# Editing a minibinder against a peptidase M15A domain

The target is Peptidase M15A C-terminal domain-containing protein.

Target sequence: MNLTEHFTLAEMTISETAVRQGIDNTPSLAVIDNLKLTAATLEQIRTLVGKPIIVTSGYRSPAVNKAVGGASNSAHVLGLAADINVPGYTPKALANLIKDSGIQFDQLILEFDRWVHVGLAAGKLRNQLLTIRTGTGYMSGIV

Starting binder: MKFLVKIYFEGFDEPRPVSIDDEDELKEFIDGLFEYLKDEGLSALITVEHEGKRITIYFSKNR

Computed backbone of the complex, before any changes:
Amino acid sequence: MNLTEHFTLAEMTISETAVRQGIDNTPSLAVIDNLKLTAATLEQIRTLVGKPIIVTSGYRSPAVNKAVGGASNSAHVLGLAADINVPGYTPKALANLIKDSGIQFDQLILEFDRWVHVGLAAGKLRNQLLTIRTGTGYMSGIV
Amino acid sequence: MKFLVKIYFEGFDEPRPVSIDDEDELKEFIDGLFEYLKDEGLSALITVEHEGKRITIYFSKNR
């Protein structure tokens, strides 16, 4: 199922943890509607960077989210987040490009210098910029 | 004419699919992907499907 021109439901729901632990990661219809919004934001990012995007994590069911140690209120549980890489950009360079673009998000997080988390929210979007590394907690901005 | 790339990262059970619009985008993507794999110290099997034809590329982190 294509959510948008370049993003499928399958790629937005792949979970290594779900496969290895036998956990169901099937999204509800409400989550699929949210994933369409997330994919639409990823299309804007794809246009911005002029390059294909690798989605490393999308929807996480509550059980999957718990298994990976995710926050109980994670936007991934709602289908409102994706972790991405773009070959040709470091994660930090990618995060800075999105930060300066005017693309609307709730959170943009540089995580462990390994990927970028793009999150939406059901209500008003905060356009919050964060960085997290091992042992640091969340730091303000893309640093 | 679209290309479908699947990336089978070493140690991963599921491939990562990536939709690619044309040959120029594919070439840039593959070049960037090799640099990404090199920087991460990862090997991967990469399949590229276009018009029912498939090409397989292997990237080794030890090269």
């Amino acid at each position: 199922m294509n959510l948008t021109e370049h993003f499928t439901l399958a790629e937005m729901t792949i979970s290594e943890t779900a496969v290895r632990q036998g956990i169901d990661n099937t999204p509800s219809l409400a989550v699929i509607d949210n994933l369409k919004l997330t994919a639409a934001t990823l299309e804007q990012i794809r246009t911005l960077v002029g390059k294909p995007i690798i989605v490393t994590s999308g929807y996480r069911s509550p059980a999957v989210n718990k298994a990976v140690g995710g926050a109980s209120n994670s936007a991934h549980v709602l289908g409102l987040a994706a972790d991405i890489n773009v070959p040709g950009y470091t994660p930090k360079a990618l995060a800075n490009l999105i930060k300066d673009s005017g693309i609307q998000f709730d959170q943009l997080i540089l995580e462990f210098d390994r990927w970028v988390h793009v999150g939406l929210a059901a209500g008003k979007l905060r356009n919050q910029l964060l960085t997290i590394r091992t042992g640091t907690g969340y730091m303000s901005g893309i640093v | 004419m679209k290309f479908l790339v699947k990336i089978y990262f070493e140690g991963f059970d599921e491939p990562r699919p990536v939709s690619i619009d044309d040959e120029d985008e594919l070439k840039e993507f593959i070049d960037g992907l090799f640099e990404y794999l090199k920087d991460e110290g990862l090997s991967a099997l990469i399949t590229v499907e276009h018009e029912g034809k498939r090409i397989t590329i292997y990237f080794s982190k030890n090269r």

Every structure and binding outcome here is computed, with nothing measured.

## Design 1

My read on K2L+G11E+R16Y+E25W is a large loss in predicted affinity against the starting binder, which remains the incumbent. In that binder, R16 hydrogen-bonds to the backbone of target T56, and E25 forms a salt bridge with target R46. Aromatic replacements plausibly forfeit both, but the variant has no reliable pose and no edit can be singled out.

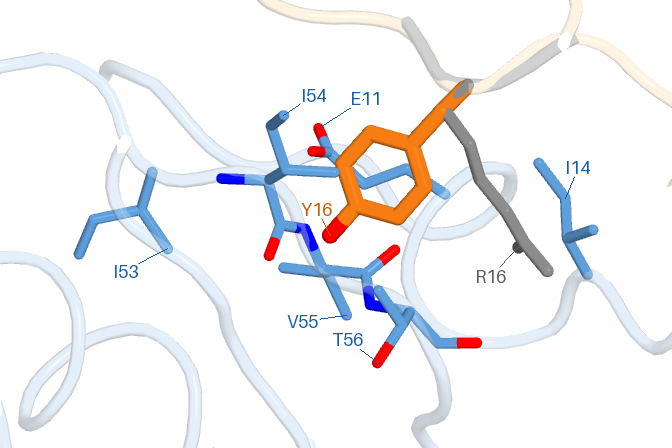
R16Y overlaid on the incumbent's pose near target I14, I54 and T56, with the old side chain gray, the new one orange and target residues blue. Here and below, any dashes link polar atoms that lie close in one sampled model; the discussion ignores those that don't recur across predictions.

## Design 2

The V18I+Y36N variant's predicted affinity sinks far below the incumbent's. Binder V18, on the second strand, normally rests against target I54, and Y36, on the first helix, against target N85. No convincing complex emerges, so crowding at 18 and loss of the ring at 36 both remain possible causes.

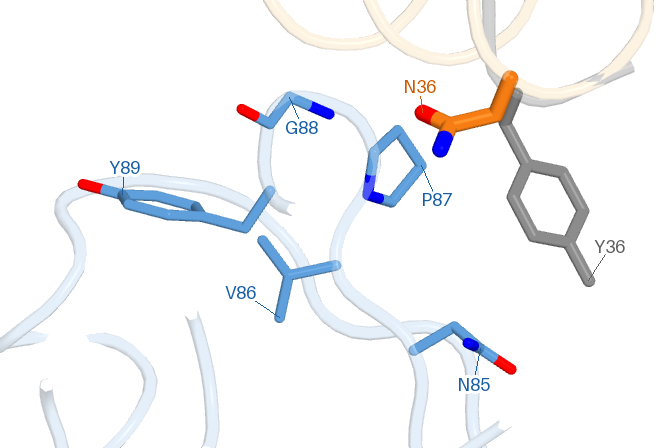
Y36N overlaid on the incumbent's pose near target N85 and P87.

## Design 3

Following R16E+F29M, this binder is expected to bind far less tightly than the incumbent. Binder R16 lies along target I14, I54 and T56, while helix residue F29 covers target P52, I54 and P87. Glutamate shortens the first side chain and reverses its charge, and methionine removes the second's ring. Either could explain why the variant finds no settled placement.

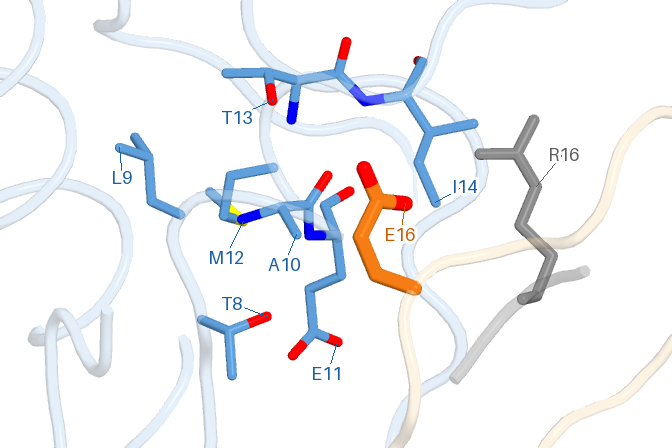
R16E overlaid on the incumbent's pose near target E11 and I14.

## Design 4

For F12K+P15I+V18M+S19Y, predicted binding deteriorates sharply relative to the incumbent. In the binder's loop, F12 contacts target E16 and P15 grazes target I14. On the adjoining strand, V18 meets target I54 and S19 meets target H6 and R46. Larger strand residues may not fit, and losing proline may loosen the loop, but the new pose is too uncertain to tell.

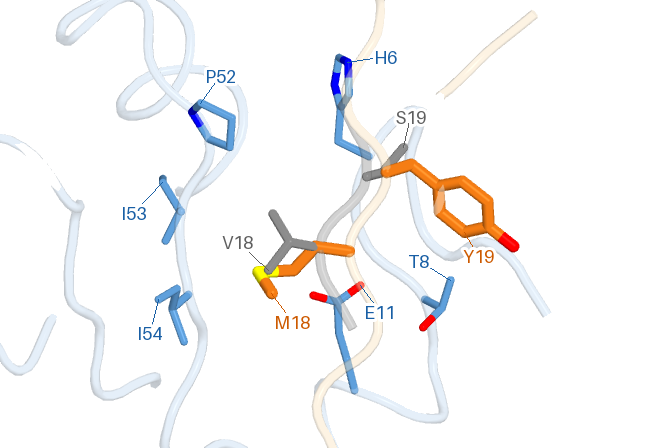
S19Y+V18M overlaid on the incumbent's pose near target H6, P52 and I54.

## Design 5

The I7W+F12R+L33W+Y36H variant is predicted to bind far less tightly than the incumbent. Binder I7, on the first strand, touches target I54, and helix residue L33 sits just beside that contact. Tryptophans here could overfill the space. With no dependable pose, I cannot separate that from the edits facing target E16 and N85.

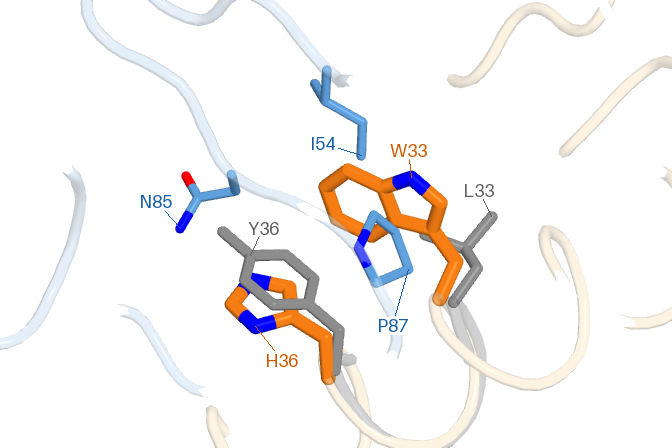
L33W+Y36H overlaid on the incumbent's pose near target I54, N85 and P87.

## Design 6

My read on P17K is a large loss in predicted affinity. Binder P17, on the second strand, nestles against target E11 and I14. Lysine could in principle pair with that glutamate, yet the variant has no trustworthy pose. Proline's compact ring and constrained backbone probably matter more here than a complementary charge.

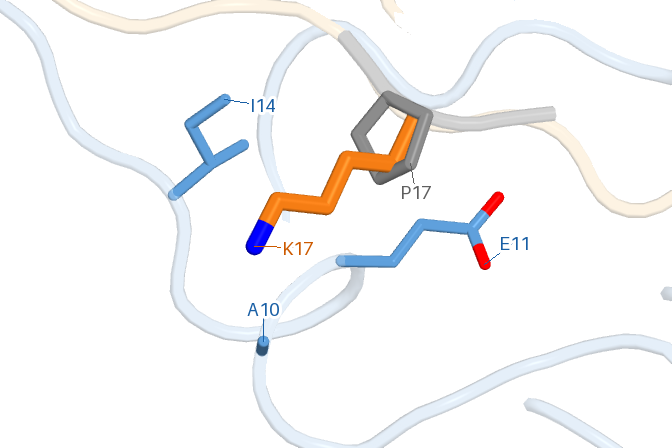
P17K beside target A10, E11 and I14.

## Design 7

The D13L+I20L+G32A+L33K variant's computed affinity falls far below the incumbent's. Leucine cannot keep binder D13's salt bridge to target R20, and I20L reshapes the side chain against target P52. L33K puts a charge near the nonpolar target residues I54 and P87. The complex is unresolved, leaving each edit's share unknown.

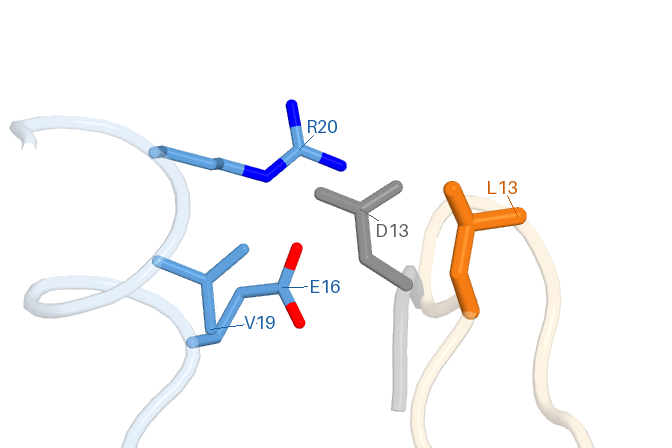
D13L overlaid on the incumbent's pose near target E16, V19 and R20.

## Design 8

Following F29L, this binder is expected to hold the target far more weakly. Binder F29 spreads across target P52, I54 and P87, whereas the leucine variant has no well-defined placement. Since leucine is also hydrophobic, I infer that this patch needs the reach and flat face of a ring, which stacks well against prolines.

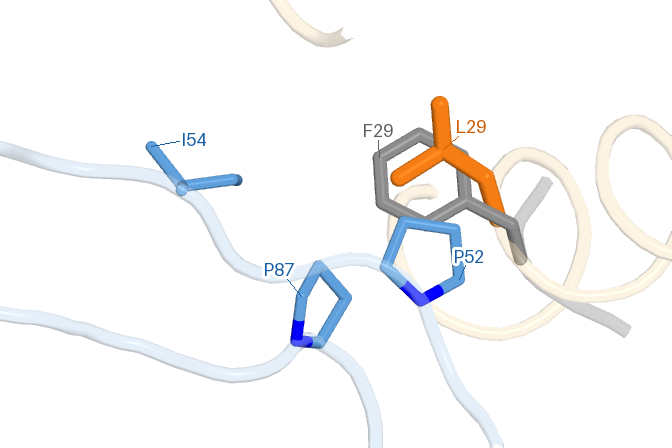
F29L beside target P52, I54 and P87.

## Design 9

For D13I+Y36F, predicted binding improves greatly, and this design becomes the incumbent. Binder D13 pairs with target R20 but sits close to the negative charge of target E16. I13 keeps the backbone hydrogen bond to E16 and packs against target V19 and R20, so nonpolar contact and less repulsion may outweigh the lost salt bridge. Binder F36 meets target N85 as tyrosine does. The contacts point toward position 13, though neither edit is isolated.

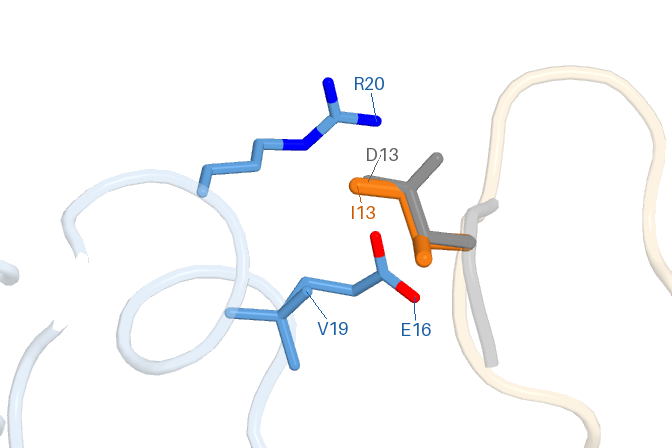
D13I beside target E16, V19 and R20.

## Design 10

The F29E variant is predicted to bind far less tightly than the new incumbent. It trades the ring covering target P52, I54 and P87 for a carboxylate, and no credible pose results. Burying a charge on that nonpolar surface probably adds to the cost of losing the ring.

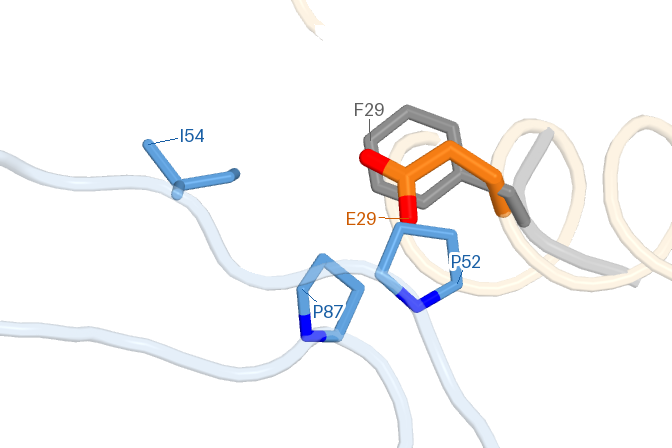
F29E overlaid on the incumbent's pose near target P52, I54 and P87.

## Design 11

I read S19Q+D21Q as a large loss in predicted affinity. Binder Q19 retains the backbone hydrogen bond to target R46 but stops packing against target H6. In the next loop, Q21 gives up aspartate's salt bridge to R46 and hydrogen bond to H6. Binder K2 also loses its salt bridge with target E5. This corner seems to suit short side chains and an acid facing R46.

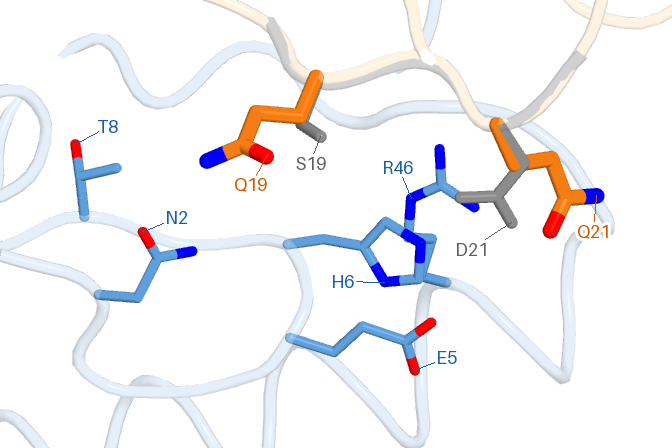
S19Q+D21Q beside target E5, H6 and R46.

## Design 12

The R16W variant's modelled affinity drops far below the incumbent's. Tryptophan still contacts target I54 and adds packing on T56, but its hydrogen bond goes to the target backbone at V55 instead of T56. Elsewhere, binder F36 loses target N85. The rigid indole may shift the binder where flexible arginine adapts.

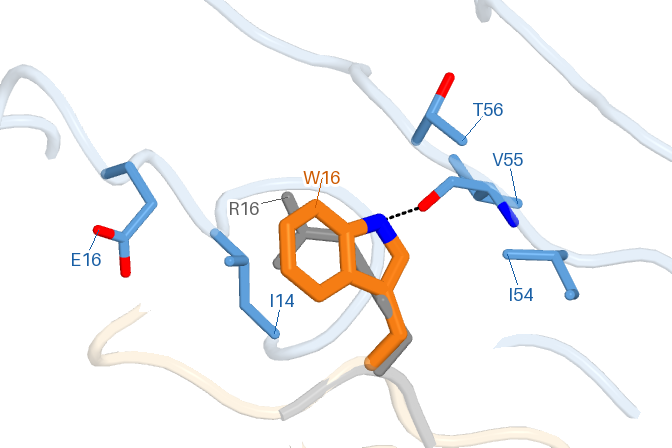
R16W beside target I54, V55 and T56.

## Design 13

Following I13D+E14A, this binder is expected to bind far less tightly. Both loop positions keep their backbone hydrogen bonds to target E16, and D13 regains the salt bridge to target R20. However, the like-charge approach to E16 returns, and these positions stop packing on target I14, V19 and R20. Polar contacts alone appear insufficient for this loop.

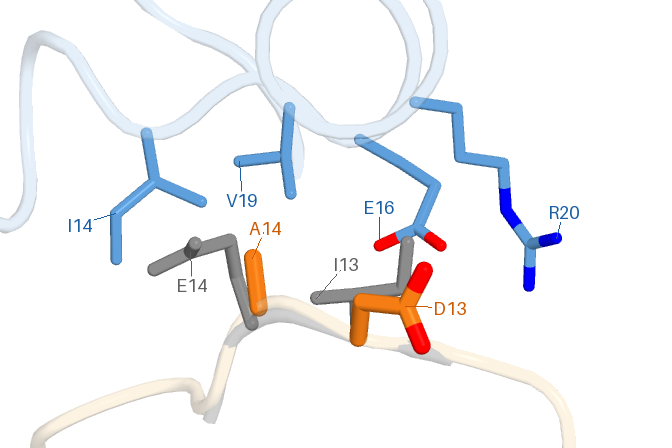
I13D+E14A beside target I14, E16, V19 and R20.

## Design 14

For E40R, predicted binding improves, and the edit joins the incumbent. Binder E40, on the first helix, forms a salt bridge with target R114. Arginine instead packs against R114 and hydrogen-bonds to its backbone and to target N85. Its length and hydrogen-bond donors apparently more than repay the cost of bringing positive charges together.

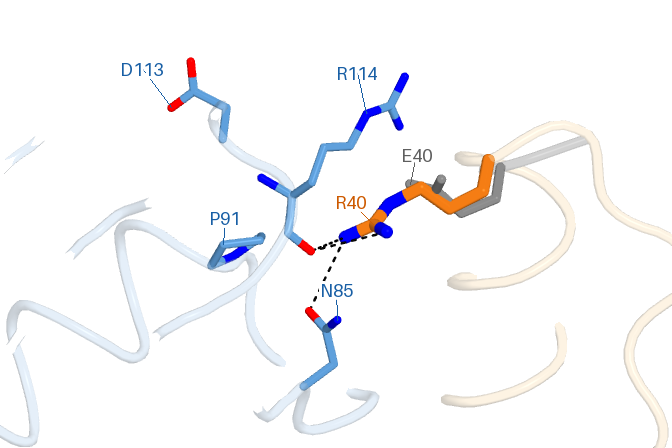
E40R beside target N85 and R114.

## Design 15

The G32W variant is predicted to bind far more weakly than the incumbent. Binder G32 only brushes target P87 and G88, while tryptophan packs against target I54 and P87. In exchange, binder I7 loses I54, F36 loses target N85, and R40 loses its hydrogen bond to N85. The bulky ring probably wedges the helix out of position.

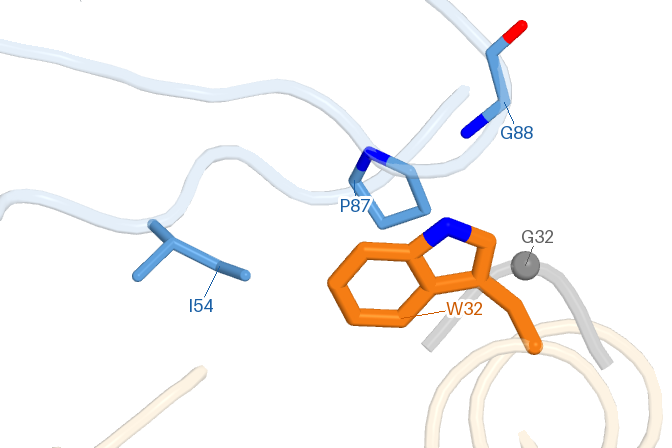
G32W beside target I54, P87 and G88.

## Design 16

My read on K2N+E25K is a large drop in predicted affinity. Binder K2's salt bridge to target E5 disappears, as does E25's to target R46. K25 hydrogen-bonds to the backbone of target G50 instead, and binder D21 stops packing on target H6. Lost charge pairing is the likely cause, though the edits are not separated.

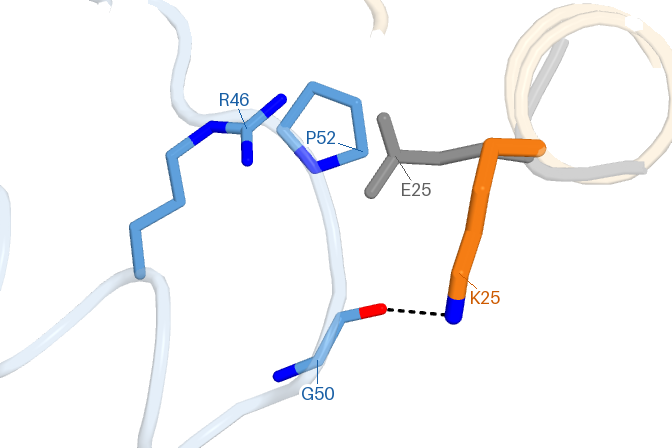
E25K beside target R46, G50 and P52.

## Design 17

The I7L+F12Y+E14G+R40A variant's predicted affinity sinks far below the incumbent's. Binder L7 and Y12 preserve contact with target I54 and E16, respectively. G14 lets go of target I14, E16 and V19, and A40 no longer reaches target N85 or R114. The shortened side chains are the likelier culprits.

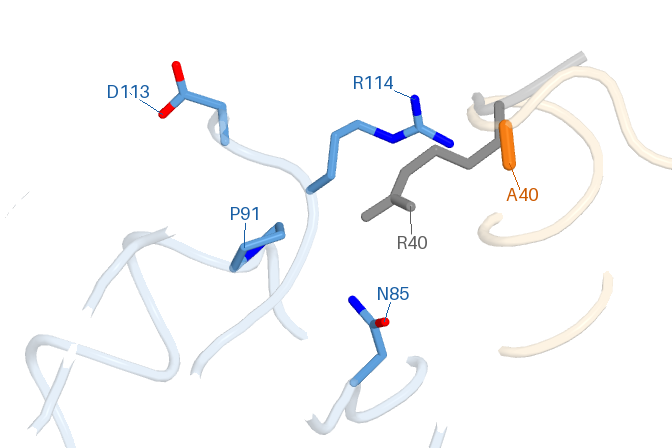
R40A beside target N85 and R114.

## Design 18

Following F29M, this binder is expected to bind far less tightly. The ring against target P52, I54 and P87 gives way to a flexible chain, and the complex cannot be placed reliably. As with leucine, hydrophobicity seems no substitute for phenylalanine's shape.

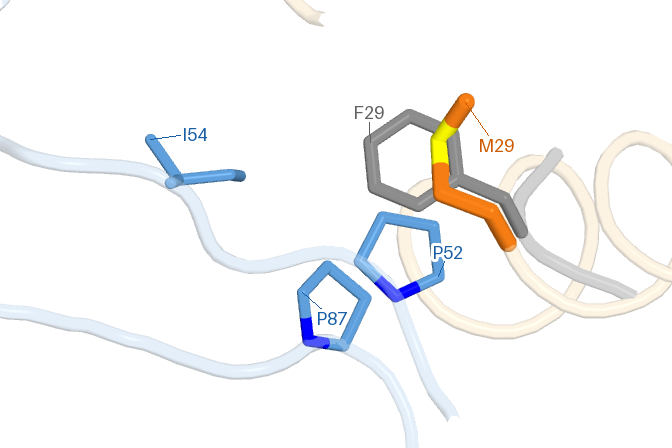
F29M overlaid on the incumbent's pose near target P52, I54 and P87.

## Design 19

For E14V+S19T+I20V+G32D, predicted binding improves over the incumbent, and all four edits are kept. Binder V14 extends its packing from target I14 and V19 to S15 and E16. T19 adds a hydrogen bond to the backbone of target H6, and V20 stays against target P52. D32 forms a salt bridge with target K51 and rests on P87 and G88, although binder F29 loses target I54. Any of these edits could contribute to the gain.

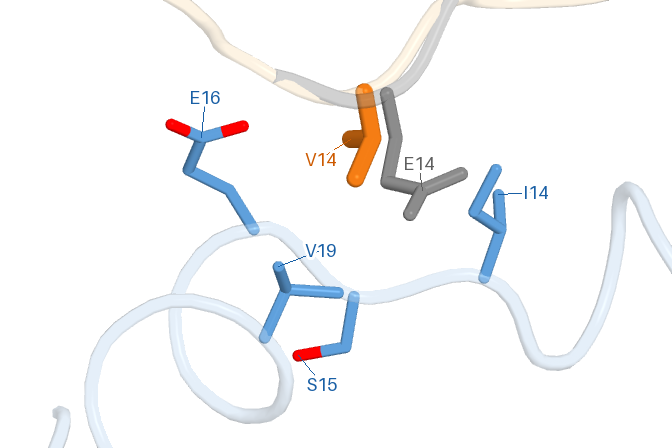
E14V beside target I14, S15, E16 and V19.

## What the target wants

Design 19 is the best overall, with predicted binding far stronger than the starting binder's. It carries D13I+E14V+S19T+I20V+G32D+Y36F+E40R.

Final binder: MKFLVKIYFEGFIVPRPVTVDDEDELKEFIDDLFEFLKDRGLSALITVEHEGKRITIYFSKNR

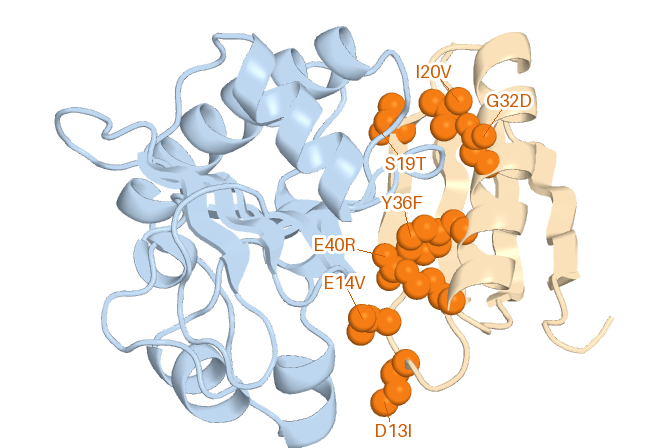
The final complex, with the target pale blue, the binder pale orange and side chains that differ from the start as orange spheres.

Single edits give the firmest guidance. The predictions favor phenylalanine at binder position 29 against target P52 and P87, arginine at 16 along target I54 to T56, and proline at 17 beside target E11. They also favor arginine at 40, reaching target N85 and R114.

On the less direct evidence of combined edits, they favor branched nonpolar residues at binder positions 13 and 14, over target E16 and V19, and a small hydroxyl-bearing residue at 19 by target H6. The preferred design has acids at 21 and 25 for target R46, an acid at 32 for target K51, and lysine at 2 for target E5. It retains modest hydrophobic residues at 7, 18 and 20 and an aromatic ring at 36.

The predictions disfavor tryptophan at binder positions 16 or 32, lysine at 17, and leucine, methionine or glutamate at 29. Removing the acids that face target R46, or trimming binder position 14 to alanine or glycine, also accompanies large predicted losses.